# Substitutions in a minibinder against an Arm DNA-binding domain-containing protein

Our target was an Arm DNA-binding domain-containing protein from Bacteroidota, possibly just one domain of it: MLEKSFGLLYYLKQTKNQKNENRYIYLRITVDGERREISTKRQWISDQWNAQLGRTTGISEEAKELHSYLDLVSVKVYRAKTKLLEDNKPVTAENIKDVLIGKDEKKFHHGSISTS

We began with this 91-residue minibinder: MREIFRRLLDEFGRELAYAPIPVRRRAEKSHFELVAASGELSEEEKEDVREEILYLRVRAEIAGPGGRPLTPEERARARAEARRELEALRQ

Folding the sequences together gives this model.
Amino acid sequence: MLEKSFGLLYYLKQTKNQKNENRYIYLRITVDGERREISTKRQWISDQWNAQLGRTTGISEEAKELHSYLDLVSVKVYRAKTKLLEDNKPVTAENIKDVLIGKDEKKFHHGSISTS
Amino acid sequence: MREIFRRLLDEFGRELAYAPIPVRRRAEKSHFELVAASGELSEEEKEDVREEILYLRVRAEIAGPGGRPLTPEERARARAEARRELEALRQ
């Protein structure tokens, strides 16, 4: 019953040739040293990003909307983690990513557990 | 209400029960900050959205881990609690 490390980091994807530009925001999911990355499909200009906090330095409505969106993504990550635990599947970065993108998870079959 | 707020609230309500309390509170705070910064909502609309954010969080607390449908009585309690919390914030 050892607890596994679990971390979420939002970061700007690096580009080889450009310094101050809009860059895509990615989510890094780390579980016991295994890393997987997912695009949030949102962008932000690199000079207004705090890499340590994984958030913008901005105070505009757009910056706050982004923070609201990223925090919702974090909530969805925890739903994916809970689903894996309920299904007795390993909580790995790959499995969490697969749940988030819908790659390998199936809906309940007919005869669902009494939920509503 | 603006479509982006509606979409965010719908997703927030569906997902919130699965998150640990600190994550729920961070998301609530960021949503409140967005409402406060909105240039397109009237002050009355901002209060309506704030009430909905609080209502959804209280619903998630009543529903527990994994979420479950609430009875009409439980929904009414959640709404009343949200209104009480909103009033406290106005102080």

The site was a mostly helical stretch of the target, running from charged E61, K64 and E65, through S68 and D71, to hydrophobic L72, V75 and Y78, bordered by basic K76 and R79. The binder met it with its first two helices and the loop between them.

Nothing here was measured in a lab: the structures were computed, and each effect was judged by how a prediction model rated the interface. Each variant was built from and compared with the best design so far, which I'll call the reference.

## I4A

Let's start in the binder's first helix, where I4 only grazed target E65. Per the model, I4A probably boosted affinity, and it became the reference. The alanine had no lasting target contact, but binder E15 now reached target L72, and binder S30 reached target S68. Removing bulk may have let the helices settle differently.

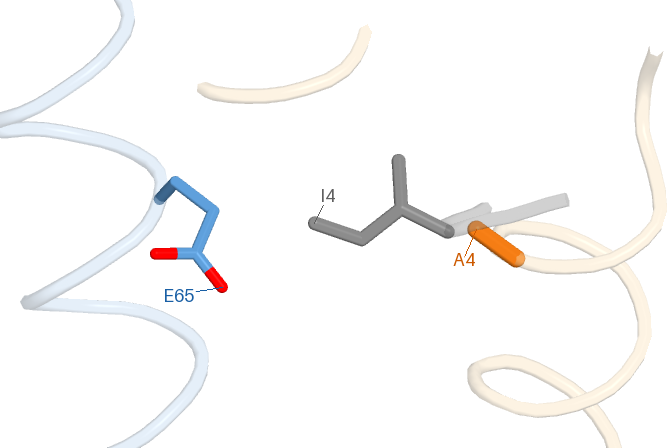
I4A near target E65, with the old side chain gray, the new one orange and the target's residues blue. Here and below, any dashes link polar atoms that lie close in one sampled model; only those that persist from model to model count as bonds in the text.

## A19E

Binder A19, in the loop, rested against target V75. When introduced into the reference, A19E severely impaired predicted binding. The model could not place this variant reliably, so I can only infer that a long, charged side chain suited the hydrophobic patch poorly.

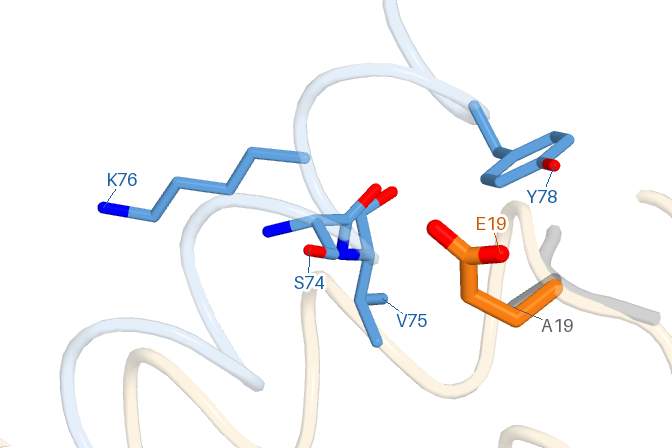
A19E laid onto the reference pose, with target S74, V75, K76 and Y78.

## E11Y

Consider E11Y, in the first helix, where the glutamate leaned on target L72 and formed a salt bridge with target K76. Relative to the reference, predicted affinity was sharply lowered. Tyrosine touched both residues but could not pair charges, and among other shifts, binder E15 lost its packing against them. Losing the salt bridge may have contributed.

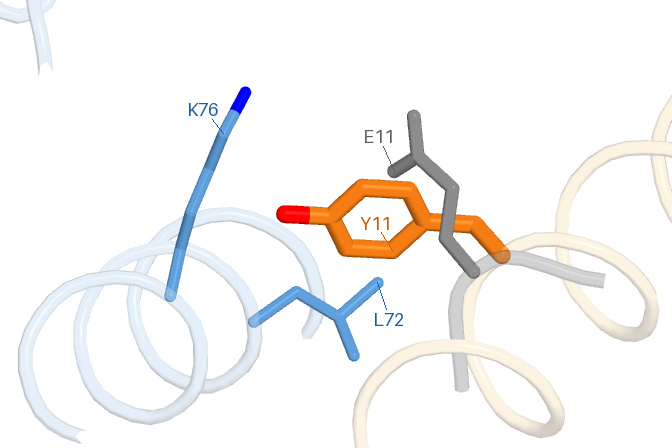
E11Y with target L72 and K76.

## L34I

In the second helix, binder L34 lay against target K64, E65 and S68. Taken on its own, L34I appeared to strongly disfavor modelled binding. No dependable arrangement of the complex emerged. Isoleucine matches leucine in size but branches nearer the backbone, which suggests that shape mattered here.

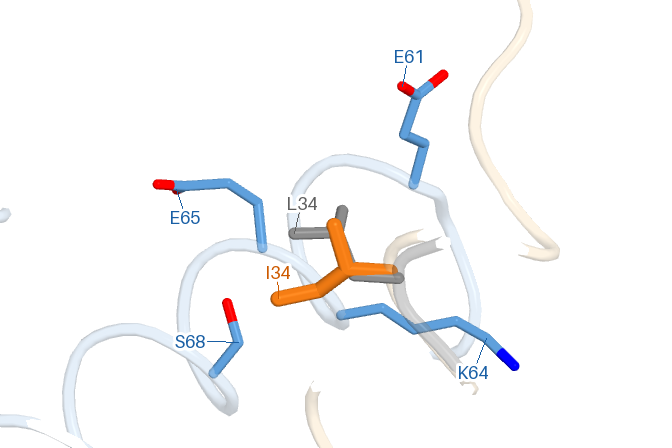
L34I laid onto the reference pose, with target E61, K64, E65 and S68.

## A19Q

A19Q put a neutral amide where the binder's alanine met target V75. Per the model, it probably lowered affinity a great deal, and the binder's placement became uncertain. Since glutamine fared like glutamate, size or polarity seemed a likelier cause than charge alone.

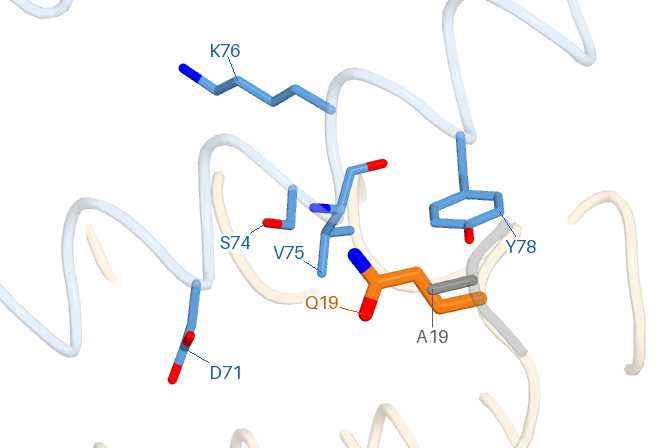
A19Q laid onto the reference pose, with target D71, S74, V75, K76 and Y78.

## P20L

Next door in the loop, binder P20 sat against target Y78. Once introduced, P20L greatly impaired computed binding and left no trustworthy pose. Proline both restrains the backbone and fits well against aromatic rings, and leucine may have given up either advantage.

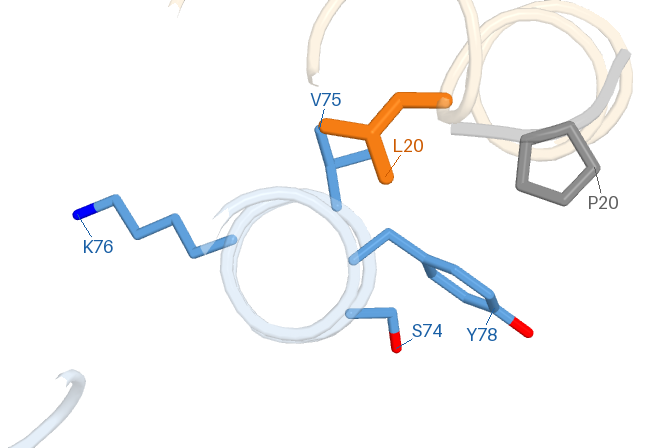
P20L laid onto the reference pose, with target S74, V75, K76 and Y78.

## S30T

Now take S30T, in the second helix. The serine touched target H67 and S68 and hydrogen-bonded to target D71. Against the reference, expected affinity fell steeply, and the model found no convincing way to dock the binder. Threonine keeps the hydroxyl, so perhaps its extra methyl crowded the site or strained the helix.

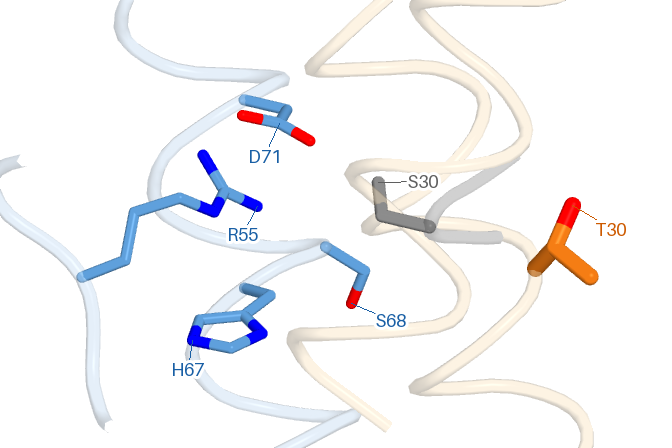
S30T laid onto the reference pose, with target R55, H67, S68 and D71.

## P20W

P20W replaced the binder's proline, which met target Y78, with a large aromatic residue. By itself, it appeared to weigh heavily against predicted binding. The complex was too uncertain to read contacts from, but a bigger ring evidently did not make up for losing proline.

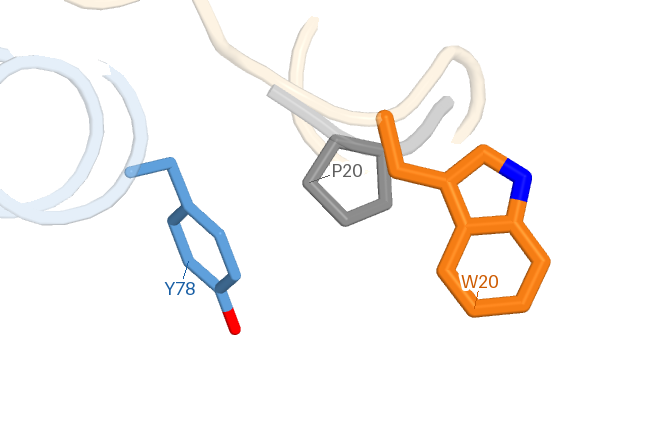
P20W laid onto the reference pose, with target Y78.

## F32I

Binder F32, in the second helix, had no consistent contact with the target. According to the model, F32I probably raised affinity, and it joined I4A in the reference. Isoleucine also stayed off the target, while binder E11 gained packing against target K76. The effect was presumably indirect, and the contacts did little to explain it.

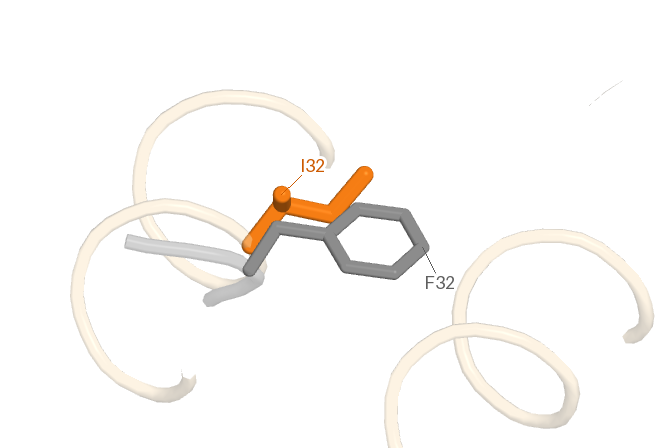
F32I, with no target residue close enough to draw.

## A80E

Over in the fourth helix, binder A80 made no regular contact with the target. When introduced, A80E had essentially no effect on predicted binding, and it was not kept. The glutamate found no partner on the target either, as you might expect outside the interface.

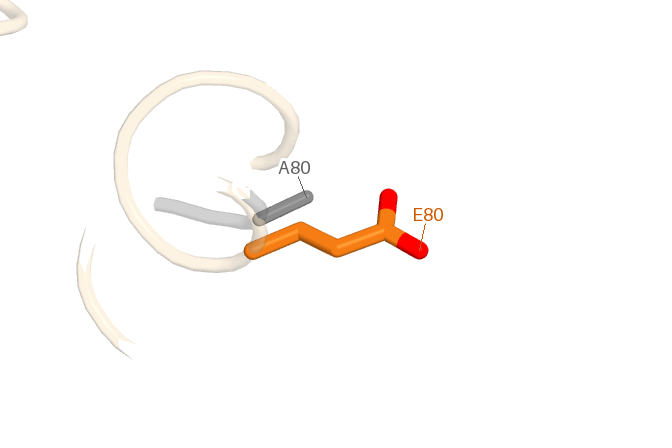
A80E, with no target residue near enough to show.

## E15D

Consider E15D, which shortened an acid in the first helix. The glutamate lay across target L72, V75, K76 and R79, forming a salt bridge with R79. Relative to the reference, modelled affinity was raised, and I4A/F32I/E15D was carried forward.

Aspartate kept only the packing and salt bridge with target R79. Binder H31 gained contact with target L72, while binder E11 stopped packing against target L72 and K76. The shorter acid may have held the charge pair in a more favorable geometry.

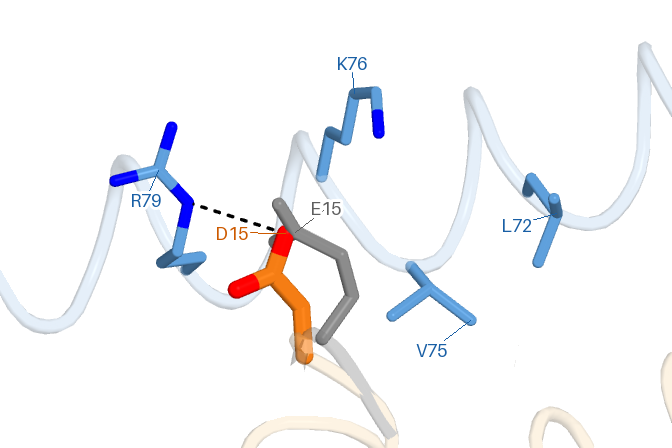
E15D with target L72, V75, K76 and R79.

## L16Y

Binder L16, also in the first helix, just brushed target V75. Taken alone, L16Y appeared to strongly disfavor binding in the model. Tyrosine likewise only skimmed V75, but binder L8 and F12 now met target L72, binder R14 came near the like-charged target R79, and binder E33 lost its salt bridge to target K64. The larger ring may have shifted how the helices sat.

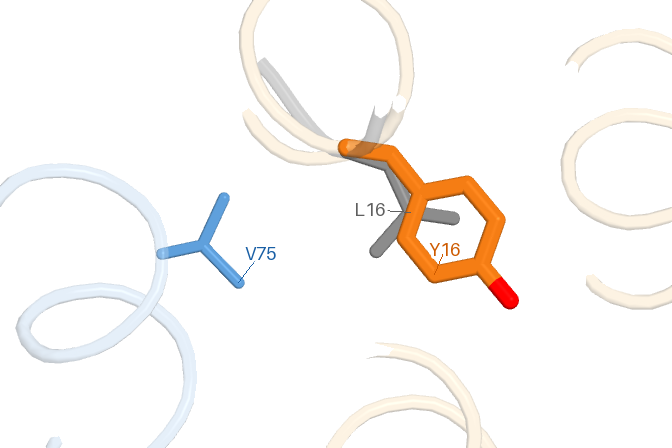
L16Y with target V75.

## L34E

L34E put an acid in the second helix, where the leucine now touched target K64 and E65. Per the model, it probably cut affinity sharply, and no reliable complex came out. Repulsion from target E61 and E65 was plausible, though together with L34I, the result pointed to a need for leucine's particular nonpolar shape.

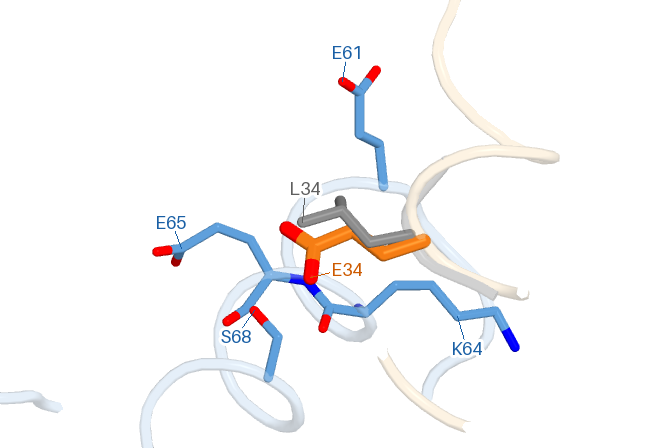
L34E laid onto the reference pose, with target E61, K64, E65 and S68.

## H31F

A turn earlier in that helix, binder H31 contacted target S68 and L72. Introduced into the reference, H31F impaired predicted binding. Phenylalanine lost L72 and scarcely reached S68. Among other changes, binder S30 gained hydrogen bonds to target R55 and S68, while binder R26 stopped resting on R55. Histidine's smaller, polar ring may have suited this partly polar surface better.

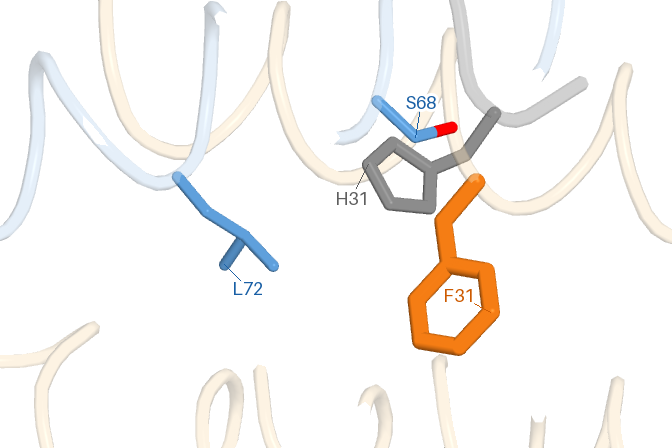
H31F with target S68 and L72.

## A19G

Now consider A19G, which removed the binder methyl group that by then touched target V75 and Y78. Compared with the reference, computed affinity was much lower, with the binding arrangement unresolved. Glycine may have lost packing or loosened the loop. Alongside A19E and A19Q, this suggested a place for something small and nonpolar.

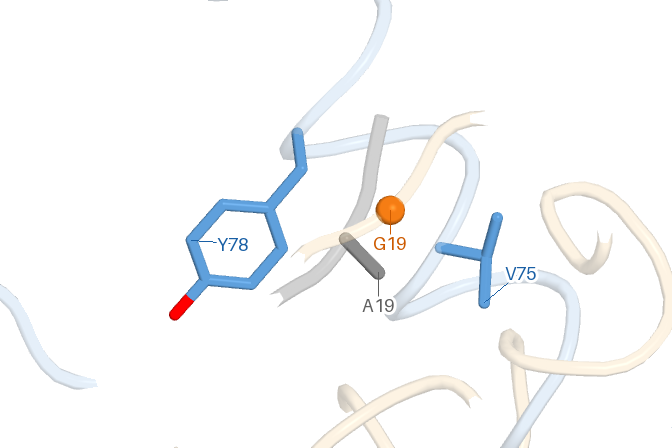
A19G laid onto the reference pose, with target V75 and Y78.

## P20M

P20M put a flexible hydrophobic chain where the binder's proline met target Y78. On its own, it appeared to greatly disfavor predicted binding, and the model could not position the binder with confidence. As with leucine and tryptophan, the likely loss was proline's compact, rigid ring.

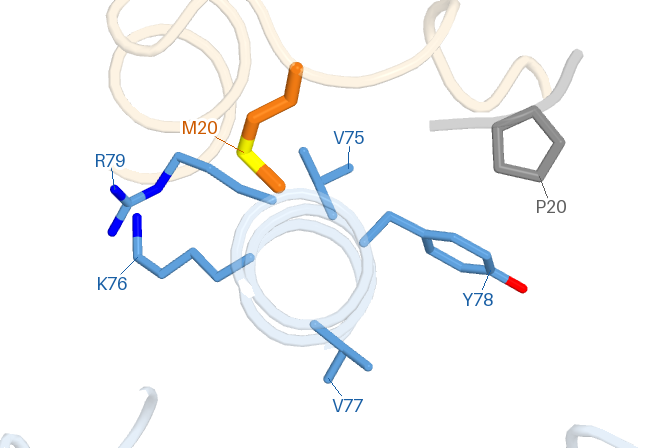
P20M laid onto the reference pose, with target V75, K76, V77, Y78 and R79.

## I4A/F32I/E15D

That left I4A/F32I/E15D as the best design overall, with a confidently modelled interface and far better predicted binding than the start: MREAFRRLLDEFGRDLAYAPIPVRRRAEKSHIELVAASGELSEEEKEDVREEILYLRVRAEIAGPGGRPLTPEERARARAEARRELEALRQ

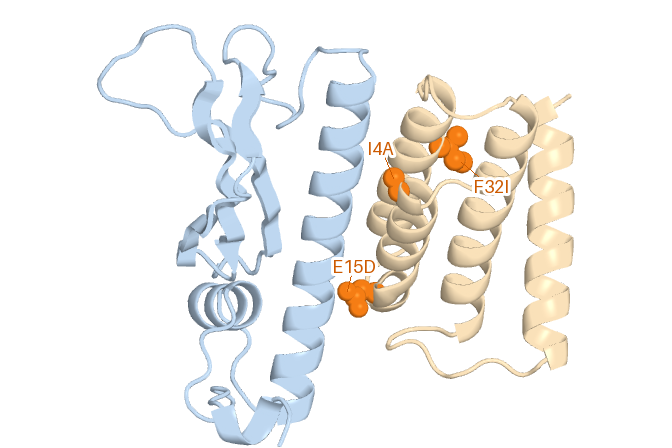
The whole final complex, with the target pale blue, the binder pale orange and the side chains that differ from the start as orange spheres.

So what did this target want? At its V75 and Y78 patch, the predictions favored a compact binder loop, with a small nonpolar A19 and a rigid P20, flanked by Y18 and V23. Target R79 paired with an acid at binder position 15, preferably aspartate. Glutamate was favored over tyrosine at binder position 11, although E11 was no longer a steady contact in the final design.

Along the binder's second helix, the predictions favored a small hydroxyl at S30 for target D71, a polar ring at H31 for target S68 and L72, and leucine at 34 against target K64 and E65. Binder R26 and E33 added salt bridges to target D71 and K64, respectively, though neither was varied.

The predictions argued against replacing binder A19 or P20, branching near the backbone at 30 or 34, an acid at 34, and tyrosine at 16. They favored smaller side chains at binder positions 4 and 32, a reminder that residues with little or no target contact can still matter.